# A nanobody against a DsrE family protein

The starting design was a nanobody (VHH) that lay against a DsrE family protein from Verrucomicrobiota, meeting it with all three CDR loops and part of the framework. Every structure and every effect on binding described here was computed, not measured.

Target sequence: MVAMGASRAGFRGKPMPVGSRHLTSRARVAYLRVVSVPVRKLGLLLSCAVTEPGFRHGVRLAQAALAGGVDVYLYCIDDGVTGVRDPELQSLRGRGLKLYACAYGAHQRGLPVDDTAAYAGLTVVSDLIASTDRFVSFN

Starting binder sequence: QVQLQESGGGLVQPGGSLRLSCAASGSISNAEFVGWYRQAPGKQREPVAISPLYGSPNYAEPVKGRFTISRDNAQNKVYLQMNSLKPEDTAVYYCWLAEPGSPRLSWGQGTQVTVSS

Here is the predicted structure of the unmutated complex.
Amino acid sequence: MVAMGASRAGFRGKPMPVGSRHLTSRARVAYLRVVSVPVRKLGLLLSCAVTEPGFRHGVRLAQAALAGGVDVYLYCIDDGVTGVRDPELQSLRGRGLKLYACAYGAHQRGLPVDDTAAYAGLTVVSDLIASTDRFVSFN
Amino acid sequence: QVQLQESGGGLVQPGGSLRLSCAASGSISNAEFVGWYRQAPGKQREPVAISPLYGSPNYAEPVKGRFTISRDNAQNKVYLQMNSLKPEDTAVYYCWLAEPGSPRLSWGQGTQVTVSS
């Protein structure tokens, strides 16, 4: 149904309302405008290795969100730091992706710290949770 | 943003010791991590030592048992004691820290360590 997102103060972390898949073309445009207004920033946390399906799922969600004009902040933590240099993920930086990686995780894995990501500490994750409209983790 | 400045580098013979110091422009008491990376000519910057705010320091395999990281929160300094130095330890050594909430690490400008007879 049409989400009254404009009237929903504190609309954070909420999924797209059920039923939107049956809208007409004109109603879909109006629905997308209403639903898109509350979601301007998406935070993603990737904790699984680049070889795991969850990593690729996270990259594909980031790609779709960027195409939809959403500001995307993606943090690679734990085993996810092994995927920082993934070519698909790196290409998204050219499309506006803000890519972060755990400095501790990189050190533990003997990985270099360079400009392939914004390497940071763990409190950046809590800041992203607090400052994004949706926050999703992939394990 | 805390600014970092390293000192204590220099030329030393194999088997010798050096103590690197990293002075911070502000409090490091809440820094999530403090650490050292090094970069030899033509190589990538590589990890050396890391000290979490709580817990034990961790060291890269080539330096275990020879290097010791410590911090002095009262004086806002991080140290790297380097013993039994080898020619392979020749590099520019960079101090770094992770401040809470900062989207990027703070890095020093580096101090040269040269191990040569």
């Amino acid at each position: 149904m049409v989400a009254m997102g404009a009237s929903r103060a504190g609309f954070r972390g909420k999924p797209m309302p059920v039923g939107s898949r049956h809208l007409t073309s004109r109603a879909r445009v109006a629905y997308l405008r209403v639903v898109s207004v509350p979601v301007r920033k998406l935070g993603l946390l990737l904790s699984c290795a680049v070889t795991e399906p969850g990593f690729r799922h996270g990259v594909r969600l980031a790609q779709a969100a960027l195409a939809g004009g959403v500001d995307v902040y993606l943090y690679c933590i734990d085993d996810g730091v092994t995927g920082v240099r993934d070519p698909e993920l790196q290409s998204l930086r050219g499309r506006g992706l803000k890519l972060y990686a755990c400095a501790y995780g990189a050190h533990q894995r003997g990985l270099p710290v360079d400009d392939t990501a914004a390497y940071a500490g763990l409190t950046v994750v809590s800041d992203l949770i607090a400052s994004t409209d949706r926050f999703v983790s992939f394990n | 943003q805390v600014q970092l400045q390293e000192s204590g580098g220099g030329l030393v013979q194999p088997g010798g010791s050096l103590r690197l110091s990293c002075a911070a422009s502000g409090s490091i008491s809440n820094a999530e991590f403090v650490g050292w990376y090094r970069q030899a000519p033509g190589k990538q910057r590589e990890p050396v030592a890391i000290s979490p705010l709580y817990g034990s320091p961790n060291y890269a395999e080539p330096v275990k048992g020879r290097f010791t990281i410590s911090r002095d929160n009262a004086q806002n300094k991080v140290y790297l004691q380097m013993n039994s130095l080898k020619p392979e330890d020749t590099a520019v050594y960079y101090c770094w820290l992770a401040e809470p909430g900062s989207p990027r690490l703070s890095w020093g400008q580096g101090t040269q360590v040269t191990v040569s007879s």

Residues are numbered sequentially along each chain, not by an antibody scheme, and belong to the binder unless assigned to the target.

In CDR1, E32 hydrogen-bonded to target L122 and T123, while F33 rested on target Y104, as did I50 of CDR2. CDR3 reached from target A103 to T123, with L105 pairing its backbone with that of target Y119. Framework residues Y37, Q44, P47 and W107 lined the target loop from G110 to V113. Each candidate was built on the best design so far, called the reference, and compared with it.

## CDR3 and CDR1 around the target's T123 helix

Candidate 1 carried S102F, at a CDR3 serine that only grazed target A120 and V124. Introducing it sharply decreased the predicted affinity. No reliable pose emerged, perhaps because this part of the loop could not accommodate a large ring.

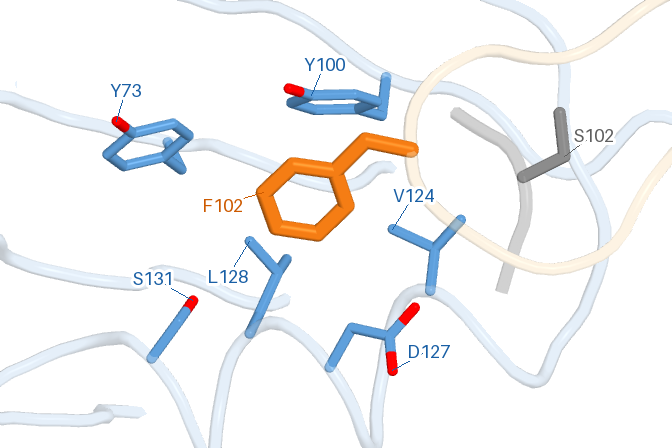
S102F near target Y100, V124 and D127, with the old side chain gray, the new one orange and target residues blue. Here and below, any dashes link polar atoms that lie close in one sampled model; some don't hold up in repeat predictions, and the text doesn't count them.

Candidate 2 paired F33L with S102G, replacing the ring that lay on target Y104, G121 and L122 along with the same serine. Under these edits, the modelled interface became much weaker. The binder's placement was uncertain, and although glycine may have loosened CDR3, neither edit could be blamed alone.

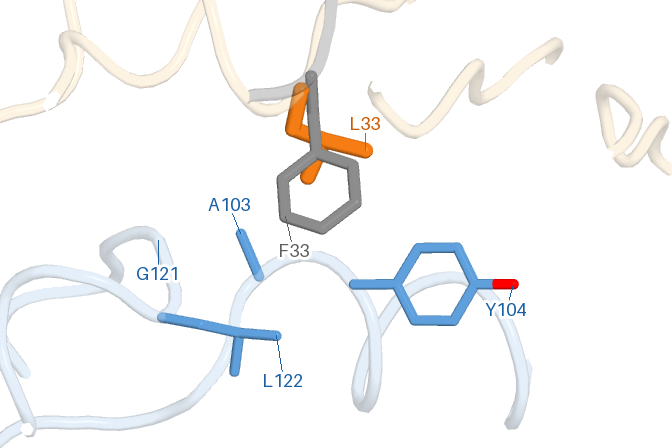
F33L, overlaid on the reference pose, beside target Y104, G121 and L122.

Candidate 3 combined G101A and P103Y in CDR3. The glycine's backbone had hydrogen-bonded to target T123, and the proline had skimmed target Y100, V124 and the A118–A120 strand. The predicted binding verdict was unfavorable. No dependable pose showed why, and the starting design remained the reference.

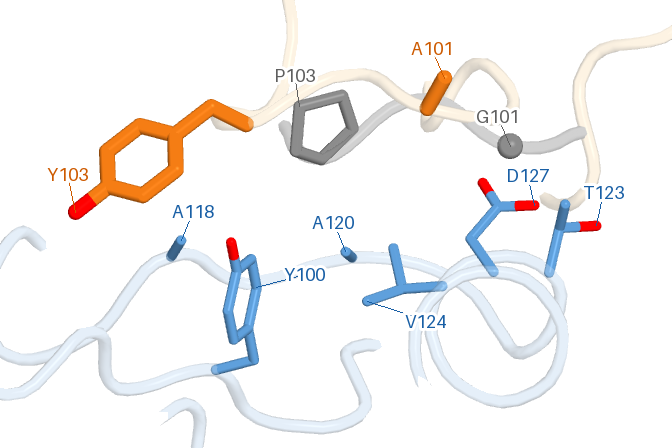
P103Y and G101A near target Y100, T123, V124 and D127.

Candidate 4 replaced the same glycine and proline through G101Y and P103Y. Once these edits were made, the binder was predicted to grip more tightly, and it became the reference. Y101 kept the backbone bond and lay against target T123 and D127. Y103 covered target Y100, V124 and L128 and hydrogen-bonded to target D127. Only position 101 distinguished this candidate from the previous one, so tyrosine outdid alanine there, probably by reaching along the helix to the aspartate.

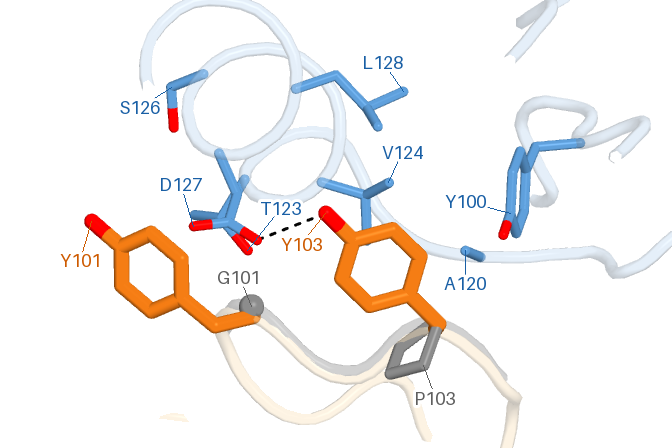
P103Y and G101Y with target Y100, T123, V124, D127 and L128.

## The CDRs across both target helices

Candidate 5 brought together F33L, N58K, S102Q and Y103I. F33 had leaned on target Y104 and Y103 had bonded to target D127, whereas N58, near target H107, and S102 made only glancing contact. These edits greatly lowered the computed affinity. The binder shifted, placing L33 on target L111, K58 in a salt bridge with target D79, and the Q102 backbone against target R85. The new contacts apparently did not repay those lost, including E32 on target L122 and L105 on target A120.

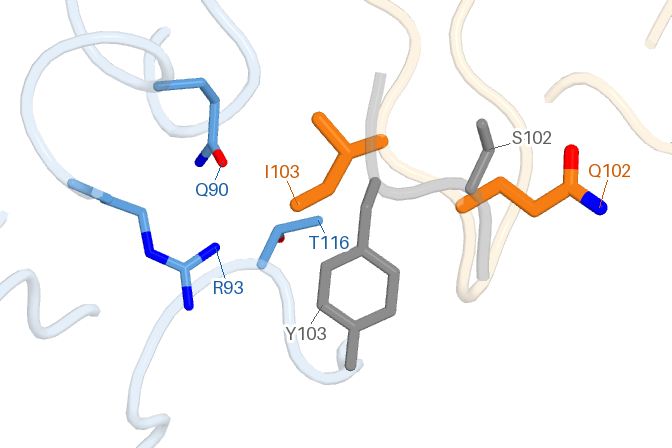
Y103I and S102Q near target Q90, R93 and T116, with the old binder overlaid on the new pose.

Candidate 6 carried I50T, Y101I, S102R and L105V. Besides the lightly engaged serine, these altered I50 on target Y104 and H107, Y101 on target T123 and D127, and L105 on target A103, Y119 and A120. The predicted interface became far weaker, and no trustworthy pose was found. Shrinking three packing side chains may have cost too much surface, though the bulky arginine could also have been responsible.

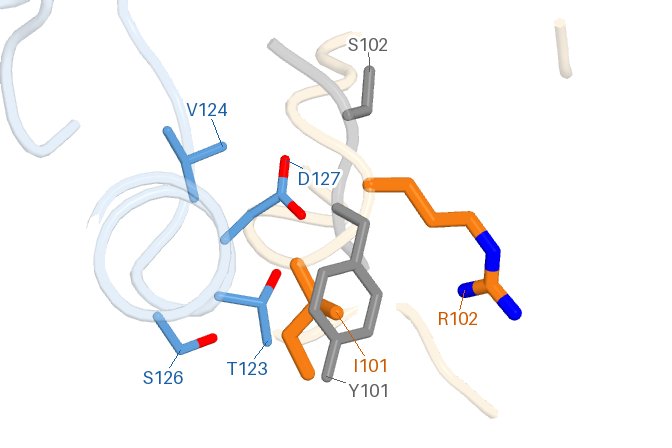
Y101I and S102R, overlaid on the reference pose, near target T123, V124 and D127.

Candidate 7 combined F33L, Y59M, Y101H and Y103P. F33 had covered target Y104, G121 and L122, Y59 had brushed target H107, and both CDR3 tyrosines had reached target D127. The computed verdict on binding was favorable, and all four edits passed into the reference.

H101 retained the backbone bond to target T123 and hydrogen-bonded to target D127, as Y103 had done before. The restored P103 sat on target Y100 and L33 on target A103 and Y104, while L105 lost its backbone bond to target Y119 and its contact with target A120. Histidine can both pack and donate a hydrogen bond to a carboxylate, which plausibly suited this helix, but no edit's contribution was isolated.

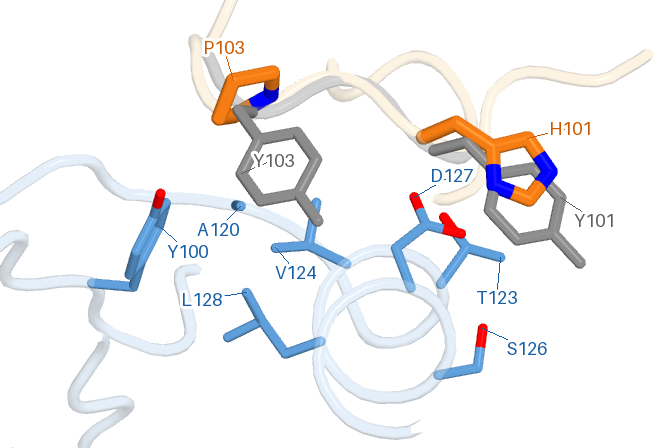
Y103P and Y101H with target Y100, T123, V124 and D127.

Candidate 8 carried E32D, P52M, P100R and P103N. E32 had bonded to target L122 and T123, and P103 had rested on target Y100; P52 and P100 scarcely met target Y104 and T123, respectively. With these edits made, the binder was expected to hold far more loosely than the reference. Its position was unresolved. Among several possible causes, aspartate may have been too short to reach the backbone that glutamate bound.

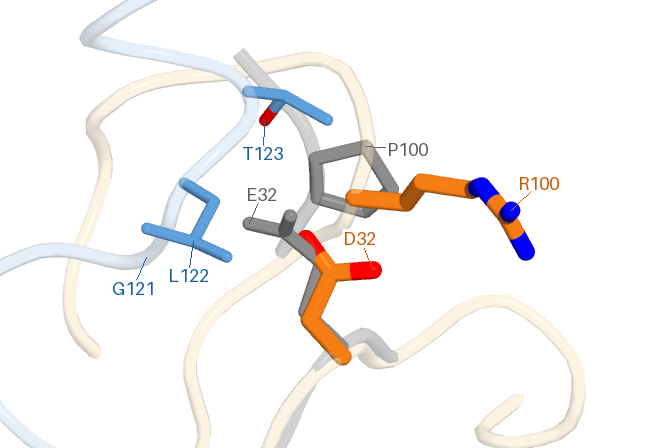
E32D and P100R, overlaid on the reference pose, beside target G121, L122 and T123.

## The patch at target A103, Y104 and Y119

Candidate 9 combined I50M, A98V, P103Y and L105I. I50 had contacted target Y104 and H107, A98 had grazed target G121, P103 had met target Y100, and L105 had covered target A103 and Y119. Introducing the set markedly decreased the predicted affinity and left no credible pose. Tyrosine at 103 had belonged to an improved design earlier, which suggested that its setting mattered or that the other edits fitted poorly.

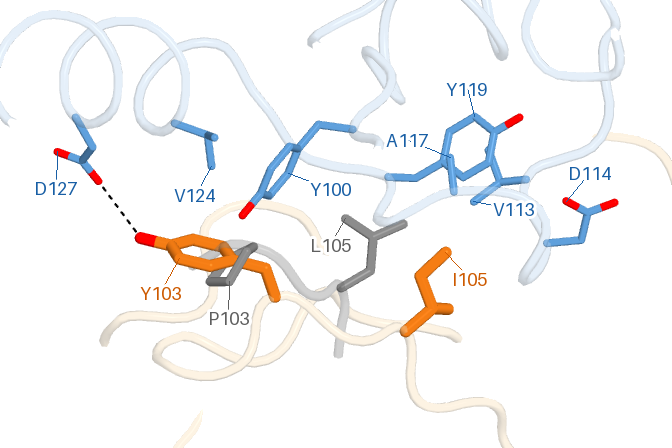
P103Y and L105I near target Y100, V113, Y119 and V124.

Candidate 10 carried L33Y, I50L, N58Q and L105Y. The three aliphatic residues had shared the patch around target A103 and Y104, and in this reference N58 hydrogen-bonded to target H107. Under these edits, the computed interface became much weaker. Y33 and L50 still met target Y104, and Y105 bonded to the backbone of target D114. However, Q58 lacked the bonds to target H107, Y37 lost its bond to target L111, and both Y37 and Q44 left target P112. The larger side chains may have pried the framework off that loop.

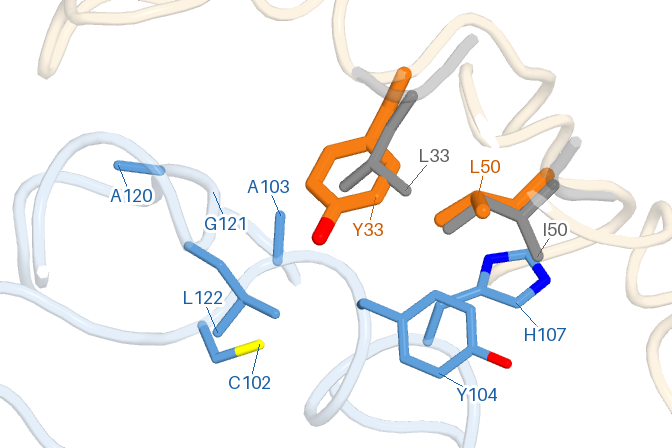
L33Y and I50L with target A103, Y104, H107 and G121.

Candidate 11 introduced L33K and L105E, at leucines that shared target A103 and touched target Y104 and Y119, respectively. The predicted verdict was strongly unfavorable, and the binder could not be placed reliably. Burying charges against this largely nonpolar patch would probably have cost them their hydration with little return.

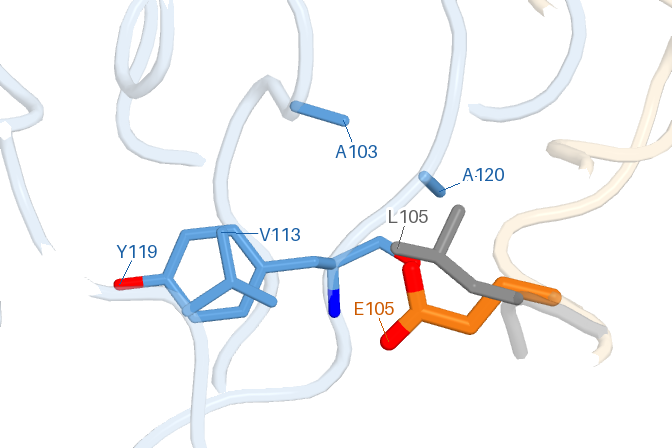
L105E, overlaid on the reference pose, among target A103, V113, Y119 and A120.

## CDR3 over target Y100 and D127

Candidate 12 rewrote CDR3 with H101G, P103E, R104E and L105A. H101 had bonded to target T123 and D127, P103 and L105 had supplied nonpolar contact, and R104 had only skirted target Y119. Once edited, the binder was predicted to grip much more loosely, with no well-defined pose. Lost packing and new negative charge near target D127 were both plausible causes.

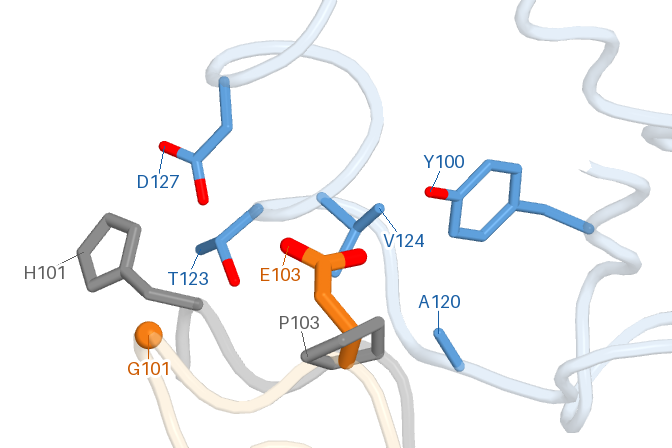
P103E and H101G, overlaid on the reference pose, near target Y100, T123 and D127.

Candidate 13 carried only P103K, at the proline resting on target Y100. This edit steeply reduced the expected affinity, and no convincing pose remained. Lysine may have been too flexible to hold the loop's shape, or too polar for the surface around target Y100 and V124.

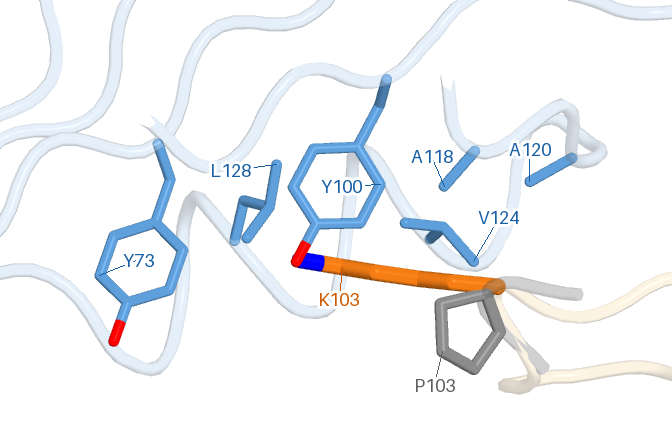
P103K, overlaid on the reference pose, near target Y100, V124 and L128.

Candidate 14 combined L33F, N58K, H101G and S102Q. L33 had lain on target A103 and Y104, N58 had bonded to target H107 and H101 to target D127, and S102 had made little contact. The modelled interface became far weaker, and its geometry was uncertain. Since F33 and G101 had both been accommodated at the start, suspicion fell partly on K58 and Q102, shared with candidate 5, though neither was tested alone.

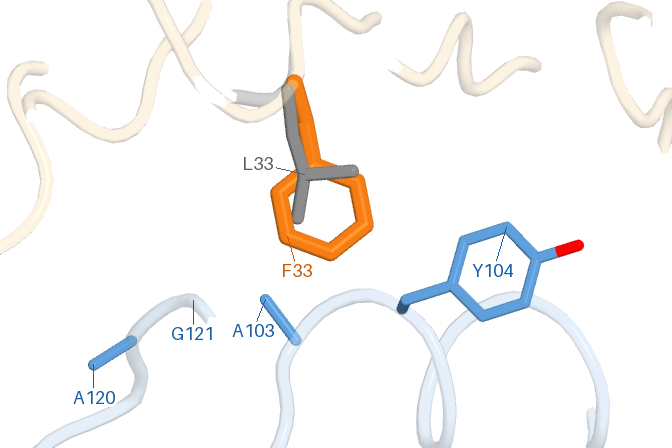
L33F, overlaid on the reference pose, beside target A103, Y104 and G121.

## CDR1 at target L122 and T123

Candidate 15 paired E32M with R104K. The glutamate had bonded to the backbone of target L122 and T123 and to that threonine's side chain, while the arginine hardly reached target Y119. The computed binding verdict was heavily unfavorable, without a secure pose. Methionine could not reproduce a carboxylate's hydrogen bonds, making it the likelier, though unproven, cause.

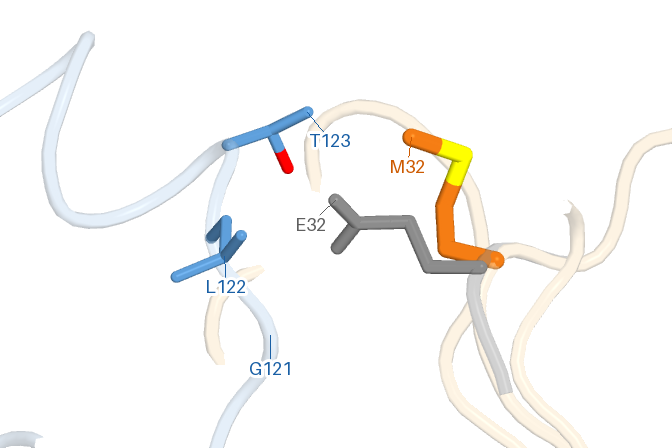
E32M, overlaid on the reference pose, beside target G121, L122 and T123.

Candidate 16 carried E32H and I50Y, changing that glutamate and the isoleucine on target Y104 and H107. With both in place, the predicted grip was far looser than the reference's, and no clear arrangement emerged. Backbone amides at the start of a helix, as at target L122 and T123, generally favor an acidic partner, so histidine may have served poorly. The tyrosine could also have crowded the other helix.

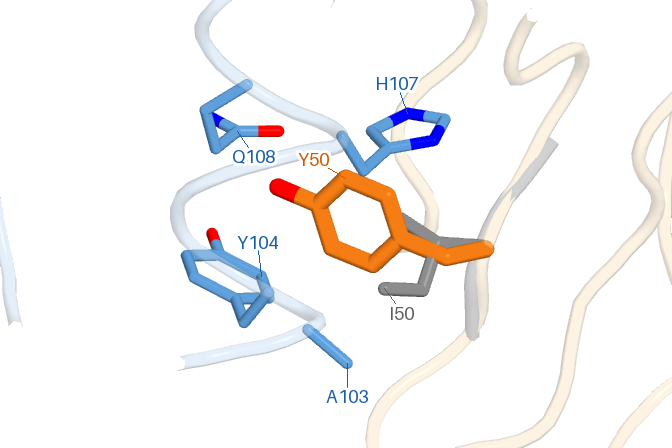
I50Y, overlaid on the reference pose, near target Y104, H107 and Q108.

## CDR3 along the target's Y119 strand

Candidate 17 carried R104G, removing the side chain of a residue in marginal contact with target Y119. Introducing it increased the predicted affinity, and this candidate became the reference. G104 formed a backbone-to-backbone hydrogen bond with target Y119. Elsewhere, P52 settled onto target Y104, P100 onto target T123 and P103 onto target V124. Glycine's conformational freedom probably let the loop turn its backbone toward the strand and seat more closely.

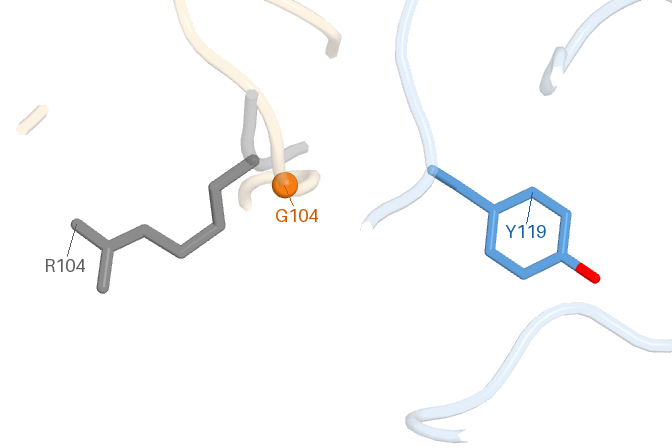
R104G beside target Y119.

Candidate 18 introduced P103L, where proline now rested on target Y100 and V124. Under this edit, the modelled interface became much weaker. Leucine touched the same residues, so the contacts did not explain the loss. Proline's restraint on the backbone may have mattered next to G104.

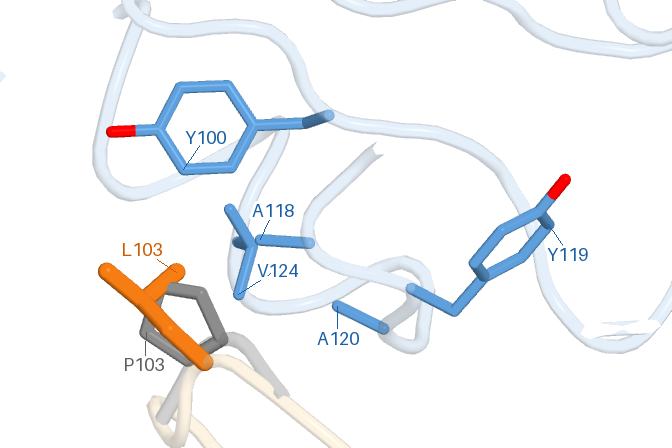
P103L with target Y100, Y119, A120 and V124.

## The interface as a whole

The best design was candidate 17, which had a confidently modelled interface and was predicted to bind far better than the start. It differed from the start by F33L, Y59M, G101H and R104G.

Final binder sequence: QVQLQESGGGLVQPGGSLRLSCAASGSISNAELVGWYRQAPGKQREPVAISPLYGSPNMAEPVKGRFTISRDNAQNKVYLQMNSLKPEDTAVYYCWLAEPHSPGLSWGQGTQVTVSS

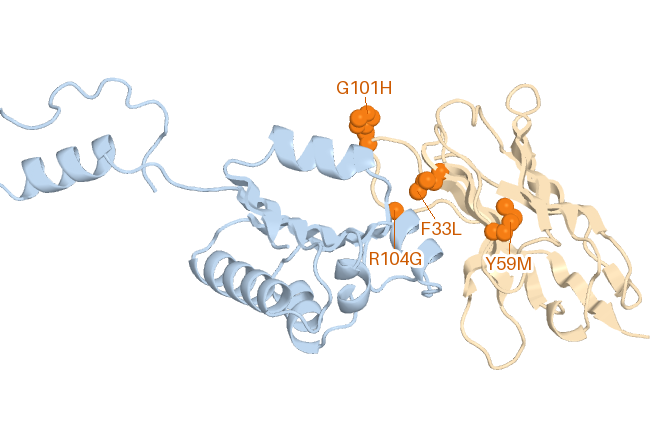
The final complex, with the target pale blue, the binder pale orange and side chains that differ from the start as orange spheres.

The predictions favored polar partners along the target's T123 helix: glutamate at binder position 32 for the exposed backbone, and at 101 a ring, histidine or tyrosine, that reached target D127. They favored moderately sized nonpolar side chains at 33, 50 and 105 over target A103, Y104 and Y119, with N58 bonded to target H107 and the framework seated on the adjoining loop. In CDR3, the preferred combination was serine at 102, proline at 103 and glycine at 104, whose backbone paired with the target strand.

They disfavored phenylalanine at 102 and lysine or leucine at 103, each tested alone. On the less direct evidence of combined edits, they also argued against replacing E32, putting charges on the nonpolar patch, and gaining new contacts at the expense of the framework's hold.